# Nanobody replacements against the bacterial molybdopterin synthase sulfur carrier subunit

Target, the molybdopterin synthase sulfur carrier subunit: MTQLNLLGPAREAAGIGRVEVSGETVGEILDAAAERYGTEFARVLARSQVWVNSEPASRDSRVGPQDEVSVLPPVSGGCAEEPSVRSSIA

Starting nanobody: QLQLVESGGGLVQAGGSMRLSCAASGFTFVDGYGWHRQAPGKQRELVAKISLFTTSYDDSVKGRFTISRDNTKNTVYLQMNSLKVEDTAVYYCAARRYEGGGSETYWGQGTQVTVSS

Co-folded model of the target and the binder:
């Protein structure tokens, strides 16, 4: 089980800010959370940056029981570039 | 009407290639897709799946098959290369929608793929 921290719109969509989720990679953690909390939550996750232990991570990053995965939904920050490849899983 | 329609199946020589498509009609959003297959006398087996965040493949097709999705068309594809006679089966498209604490799976009617030697 890996700690998943949900912030802002992700927390609002899930109804909880901290949860333990099974998975060996960031992508597996996100899939399990999306199934648990439903499609609207999954849409928020798809737009979010993800960090492991306060460092940016990719979907393929491996995680263990002592790691913390944080979901950081986009906020007003004025980013002109869209996070195209890494944030858009489609 | 929620409906999955497969296309692209048919007859192909061993070593050849074929691309399957599956359009998810009536869905506003699809959380994940899968391709399954069932050969005569065998149980239906998962071949490949694609979610929002991961993909996975059965070991028998890794390196030969590629699953992809186009969310603007609610369509999933299976590119099959280096086909073998043992890949002969009816291929079924599946779509998943998350329901909070679980999911609902929808199935197509299947398309026949026949690989001749």
């Amino acid at each position: 089980m890996t700690q998943l921290n949900l912030l802002g719109p992700a927390r609002e969509a899930a109804g909880i800010g901290r949860v333990e989720v099974s998975g060996e990679t960031v992508g597996e953690i996100l899939d399990a959370a999306a199934e648990r909390y439903g499609t609207e939550f999954a849409r928020v996750l798809a737009r979010s940056q993800v960090w492991v232990n306060s460092e940016p991570a990719s979907r393929d990053s491996r995680v263990g029981p002592q790691d913390e995965v944080s979901v950081l939904p986009p906020v007003s920050g004025g980013c002109a570039e869209e996070p195209s490849v890494r944030s858009s899983i489609a | 009407q929620l409906q999955l329609v497969e296309s692209g199946g048919g007859l192909v020589q061993a070593g050849g290639s074929m691309r399957l498509s599956c359009a998810a009609s009536g869905f506003t959003f699809v959380d994940g897709y899968g391709w399954h297959r069932q050969a005569p006398g065998k149980q239906r087996e998962l071949v490949a799946k694609i979610s929002l965040f991961t993909t996975s493949y059965d070991d028998s097709v890794k390196g030969r098959f590629t699953i992809s999705r186009d969310n603007t068309k609610n369509t999933v594809y299976l590119q099959m290369n280096s086909l073998k006679v043992e890949d002969t089966a009816v291929y079924y498209c599946a779509a998943r929608r998350y329901e909070g604490g679980g999911s609902e799976t929808y199935w197509g009617q299947g398309t026949q793929v026949t690989v001749s030697s």

All structures and binding effects here were computed rather than measured, so they may be mistaken.

## The CDR3 loop and the CDR2 contact patch

The first variant combined R96L and G102I in CDR3 (numbered sequentially along the chain), and predicted binding was greatly reduced. R96 had formed a salt bridge with target E35, which G102 only grazed. The variant could not be placed reliably on the target. Losing the charge pair may have hurt, but neither replacement was tested alone.

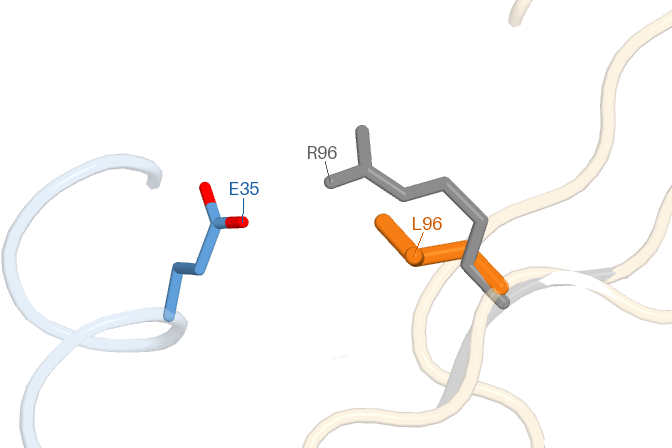
R96L near target E35, overlaid on the parent's pose, with the old side chain gray, the new one orange and target residues blue. Here and below, any dashes link polar atoms that lie close in one sampled model; the discussion ignores those that don't recur across predictions.

F53Y in CDR2 had a strongly negative predicted effect. F53 had rested against target G27, L30, D31, L45, A46 and R59, whereas tyrosine gave no dependable complex. This largely nonpolar patch may accommodate an extra hydroxyl poorly.

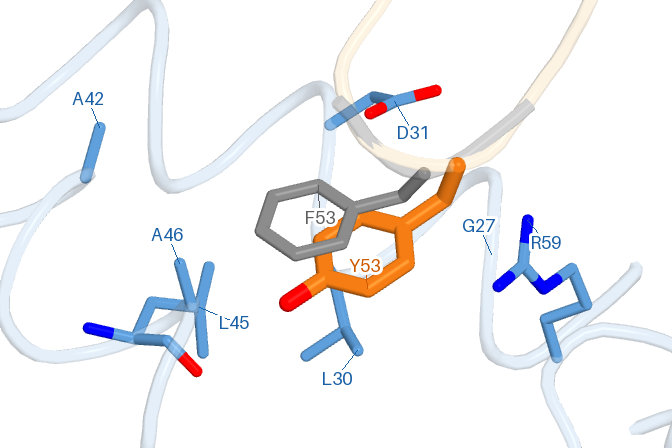
F53Y among target G27, L30, D31, L45, A46 and R59.

With T54L in CDR2 and G101Y in CDR3, the modelled interaction got much weaker. T54 had touched target G27 and E28 and hydrogen-bonded to target D31, while G101 made backbone hydrogen bonds with target E35 and R36. No convincing arrangement remained, perhaps for want of the threonine hydroxyl or the glycine's flexibility.

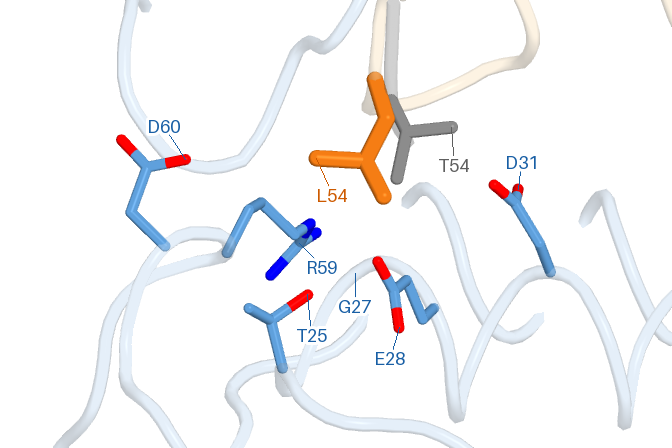
T54L overlaid on the parent's pose, near target G27, E28 and D31.

F53L was expected to reduce affinity sharply. Its binding geometry was uncertain, suggesting that in the starting sequence a smaller hydrophobic side chain could not replace the ring against target L30 and L45.

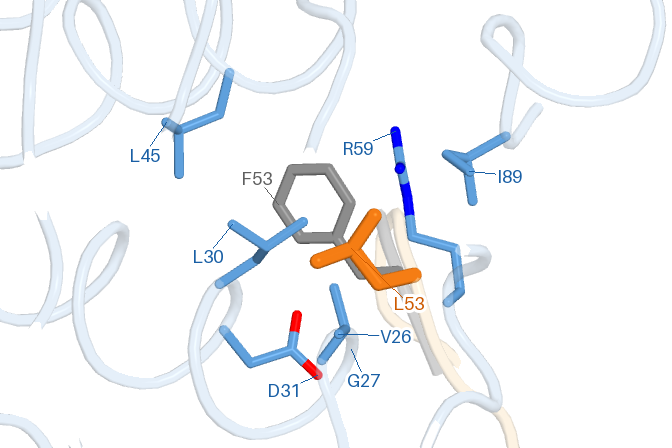
F53L with target G27, L30, D31, L45 and R59.

Pairing S51R with L52V in CDR2 improved predicted binding. S51 had hydrogen-bonded to target D31. Arginine lay against that residue, bonded to its backbone and reached target E35 for a salt bridge, a plausible match for this acidic helix. Position 52 shifted from target A42 to A46, the backbones of V52 and F53 bonded to target D31, and binder F29 gained contact with target A42 and A46.

In exchange, binder R96 and G101 lost their bonds to target E35, and F53 left target A46. Both replacements were carried forward into the parent sequence.

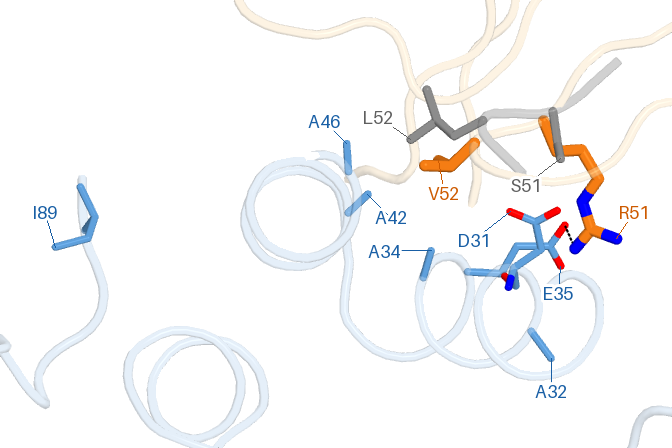
S51R and L52V with target D31, E35, A42 and A46.

## The rim and the acidic helix

Predicted binding became far weaker with T28E in CDR1 and T54H in CDR2. T28 had only brushed target R43, while T54 sat against target G27 and E28 and bonded to target D31 through both backbone and side chain. No trustworthy complex emerged. Histidine may have been too bulky, though its effect could not be separated from the glutamate's.

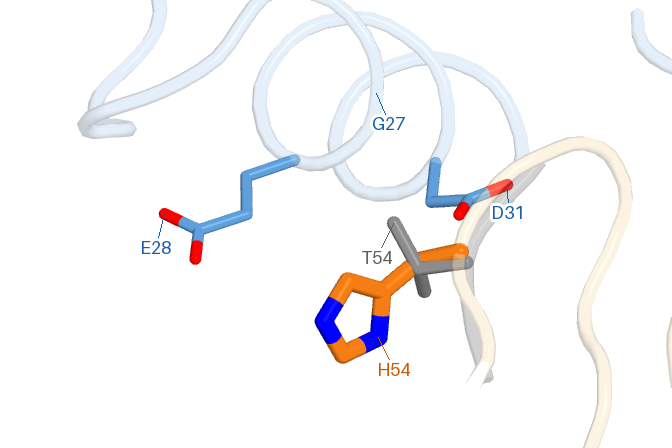
T54H beside target G27, E28 and D31.

R97Y in CDR3 greatly reduced predicted binding and left the nanobody without a reliable placement. R97 had made only glancing contact with target T39, so the contacts did not explain the loss.

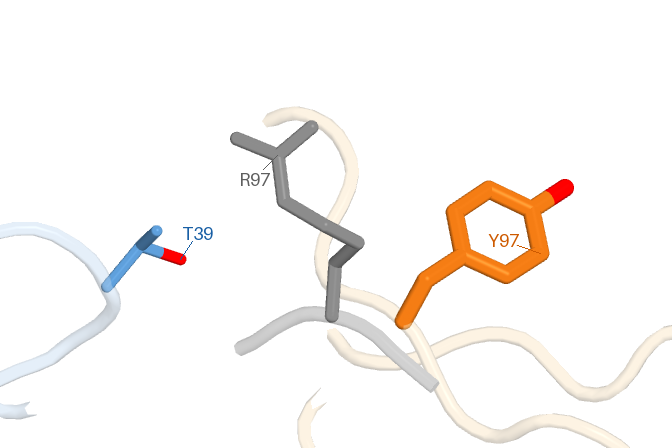
R97Y near target T39.

Next door, Y98D left predicted binding essentially unchanged. Aspartate gave up the ring's packing against target A34, E35 and G38 but kept the backbone hydrogen bond to target T39. That packing seemed dispensable here, although the parent sequence retained Y98.

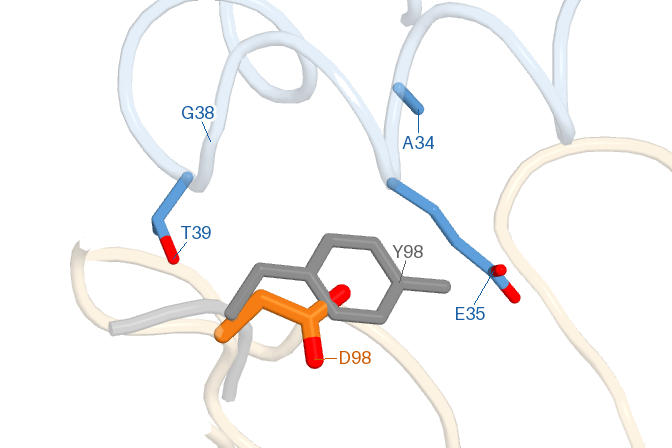
Y98D with target A34, E35, G38 and T39.

The charge reversal R51E made the modelled interaction much weaker. Glutamate still touched target D31 but lost the bond to its backbone and the salt bridge with target E35. Repulsion from these acidic residues was a likely cause.

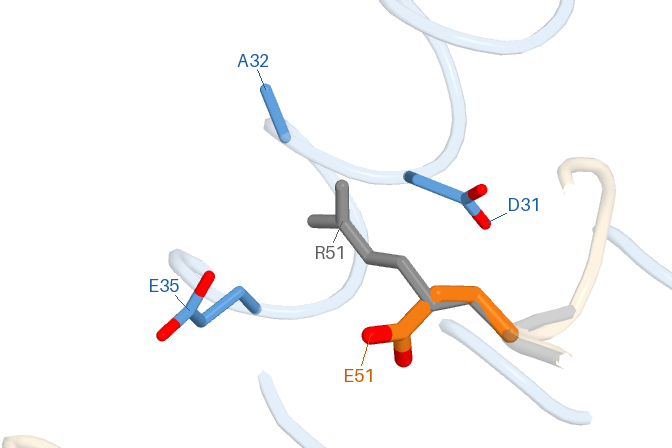
R51E facing target D31, A32 and E35.

## The nonpolar patch and CDR1

F53Y, now alongside R51 and V52, again had a strongly negative predicted effect. This time tyrosine stayed in the patch, hydrogen-bonding to the backbone of target L45 and trading packing against target D31 for R59. The new bond may not have repaid the cost of burying a hydroxyl.

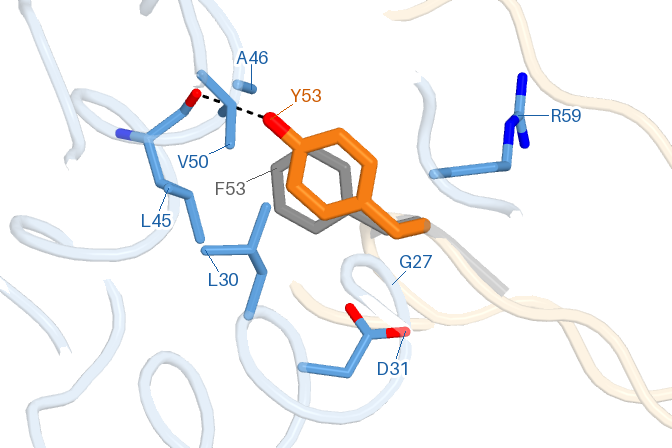
F53Y surrounded by target G27, L30, D31, L45 and R59.

V52E was expected to reduce affinity substantially. Valine had contacted target A46 and made a backbone bond to target D31, but glutamate yielded no credible binding geometry. A carboxylate probably fitted poorly between a nonpolar surface and an acidic one.

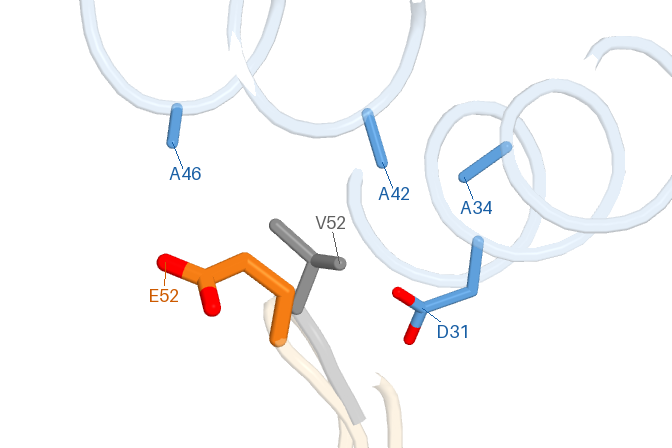
V52E near target D31, A34, A42 and A46.

With F29M in CDR1, predicted binding was weaker. Methionine kept contact with target T39 and R43 but lost A42 and A46, suggesting that the broad ring covered this helix better. Elsewhere, target A46 passed from binder V52 to F53, which lost its backbone bond to target R59. Binder R96 regained its salt bridge and G101 bonded to target R36, without making up the difference.

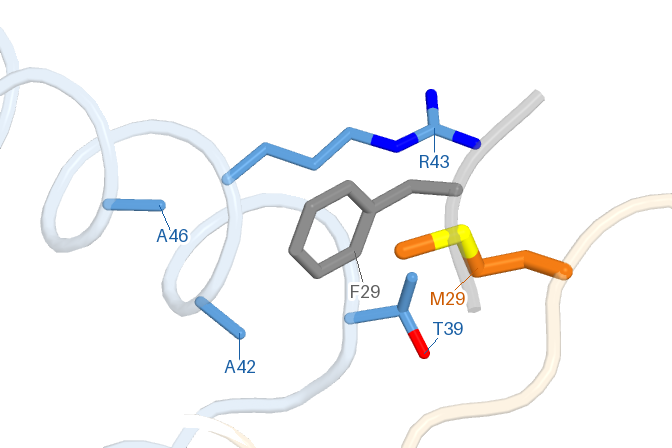
F29M against target T39, A42, R43 and A46.

The replacement D31T, in the binder's own CDR1, made predicted binding much stronger. The aspartate had touched and hydrogen-bonded to target T39, whereas threonine settled against target A42. Binder R51 lost its bond to the backbone of target D31, and Y98 lost contact with target A34 and G38. The gain may therefore have come from putting a small neutral side chain beside alanine and removing a negative charge near an acidic surface. This variant became the parent sequence.

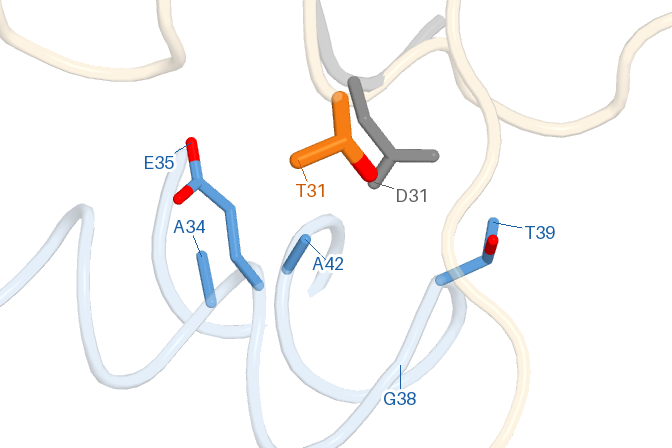
Binder D31T with target A34, E35, G38, T39 and A42.

## Around target A42, D31 and E35

T31L together with T54H greatly reduced predicted binding. The threonines had contacted target A42 and target G27, E28 and D31, respectively, and the variant had no dependable placement. Either larger side chain could have crowded its site.

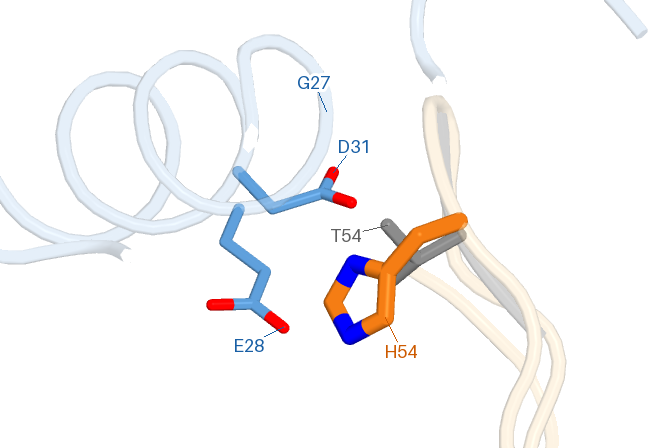
T54H next to target G27, E28 and D31.

For T31E with T54Q, the predicted effect was also strongly negative. E31 kept contact with target A42 and added hydrogen bonds to target T39, Q54 preserved the threonine's contacts, and R51 regained its bond to the backbone of target D31. However, F53 lost packing against target G27 and R59. That disturbance, or the restored negative charge, may have outweighed the added bonds.

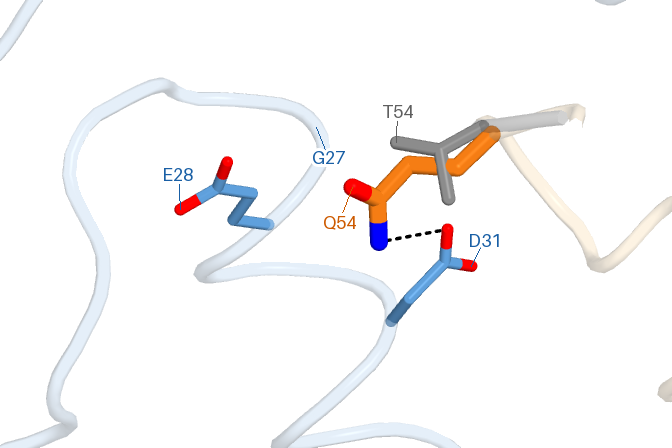
T54Q beside target G27, E28 and D31.

Combining R51L and F53L made the modelled interaction weaker. L51 lacked the salt bridges that arginine now made with target D31 and E35, and L53 no longer packed against target D31 or L45. New contacts from V52 to target A42 and L45, plus a hydrogen bond from Y98 to target E35, may have cushioned the loss.

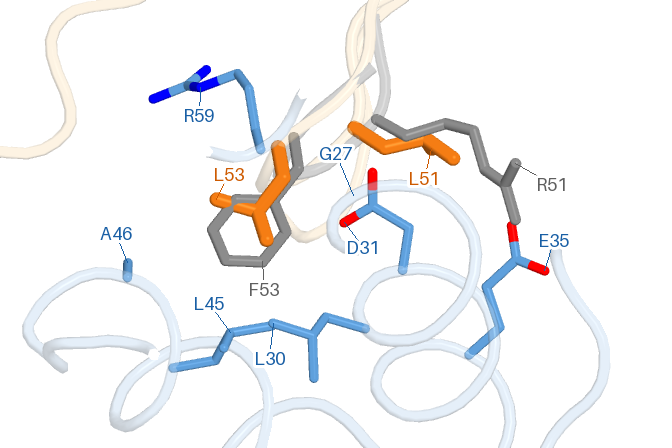
R51L and F53L with target G27, L30, D31, E35, L45 and R59.

Y98I in CDR3 was expected to reduce affinity greatly. Isoleucine still touched target E35 and gained a backbone bond to target T39, while R51 bonded to the backbone of target D31. These contacts did not account for the result, especially as an earlier parent sequence had tolerated aspartate here.

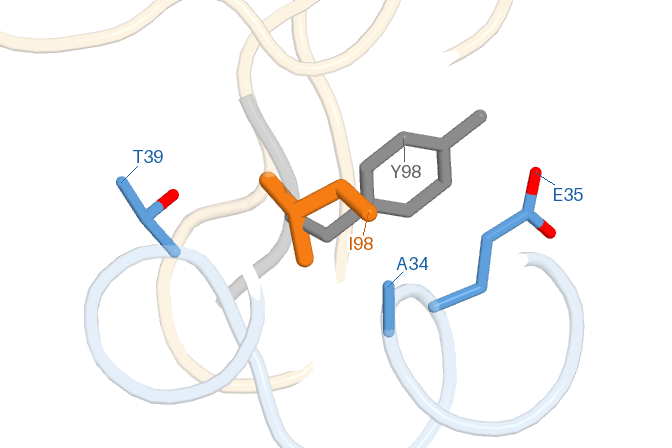
Y98I near target A34, E35 and T39.

With T31N and R51H, predicted binding was far weaker. Asparagine exchanged packing against target A42 for a hydrogen bond to target T39, much like the original aspartate. Histidine, mostly uncharged at neutral pH, touched target D31 but formed no salt bridges. Either change could have contributed.

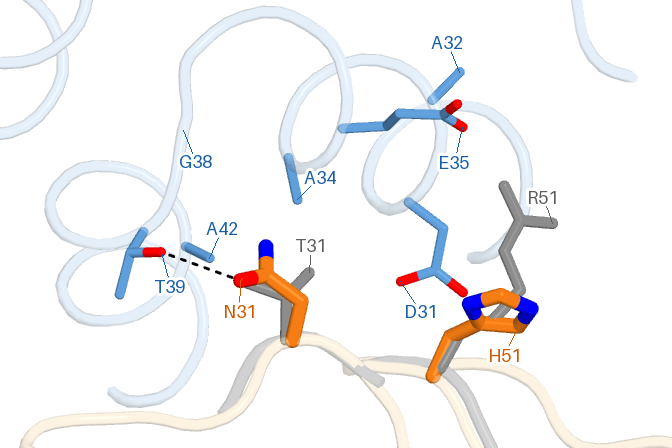
T31N and R51H with target D31, E35, T39 and A42.

R51L alone reduced predicted binding. Leucine stayed against target D31 but lost the salt bridges with it and E35, and F53 lost packing against target R59. This supported a role for the positive charge. The loss resembled that of R51L with F53L, hinting that leucine at 53 cost less here than in the starting sequence.

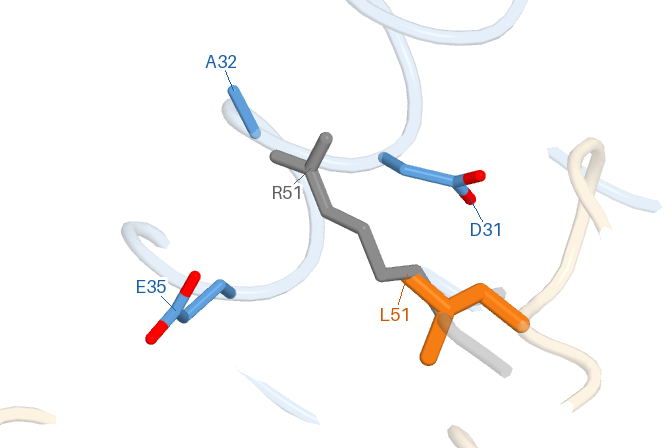
R51L facing target D31, A32 and E35.

## The interface as a whole

The best design carried D31T, S51R and L52V, with a confidently modelled interface and much stronger predicted binding than the start.

Final nanobody: QLQLVESGGGLVQAGGSMRLSCAASGFTFVTGYGWHRQAPGKQRELVAKIRVFTTSYDDSVKGRFTISRDNTKNTVYLQMNSLKVEDTAVYYCAARRYEGGGSETYWGQGTQVTVSS

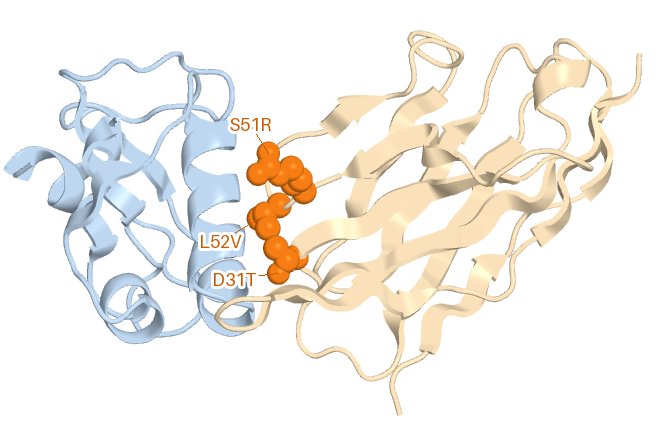
The final complex, with the target pale blue, the binder pale orange and side chains that differ from the start as orange spheres.

The predictions favored an interface built around CDR2. Arginine at 51 paired with target D31 and E35, valine at 52 met target A46, and phenylalanine at 53 covered the patch around target L30 and L45. Threonine at 54 joined the backbones of 52 and 53 in hydrogen-bonding to target D31, though it was only ever replaced alongside another residue. In CDR1, they favored an aromatic ring at 29 and a small neutral threonine at 31, both against target A42. In CDR3, Y98 touched target E35, but the preference there was less clear.

The predictions argued against acidic side chains at binder positions 31, 51 and 52, tyrosine at 53 or 97, isoleucine at 98 and, more tentatively, larger residues at 31 and 54. Matching charge and close nonpolar packing appeared to matter more than extra hydrogen bonds.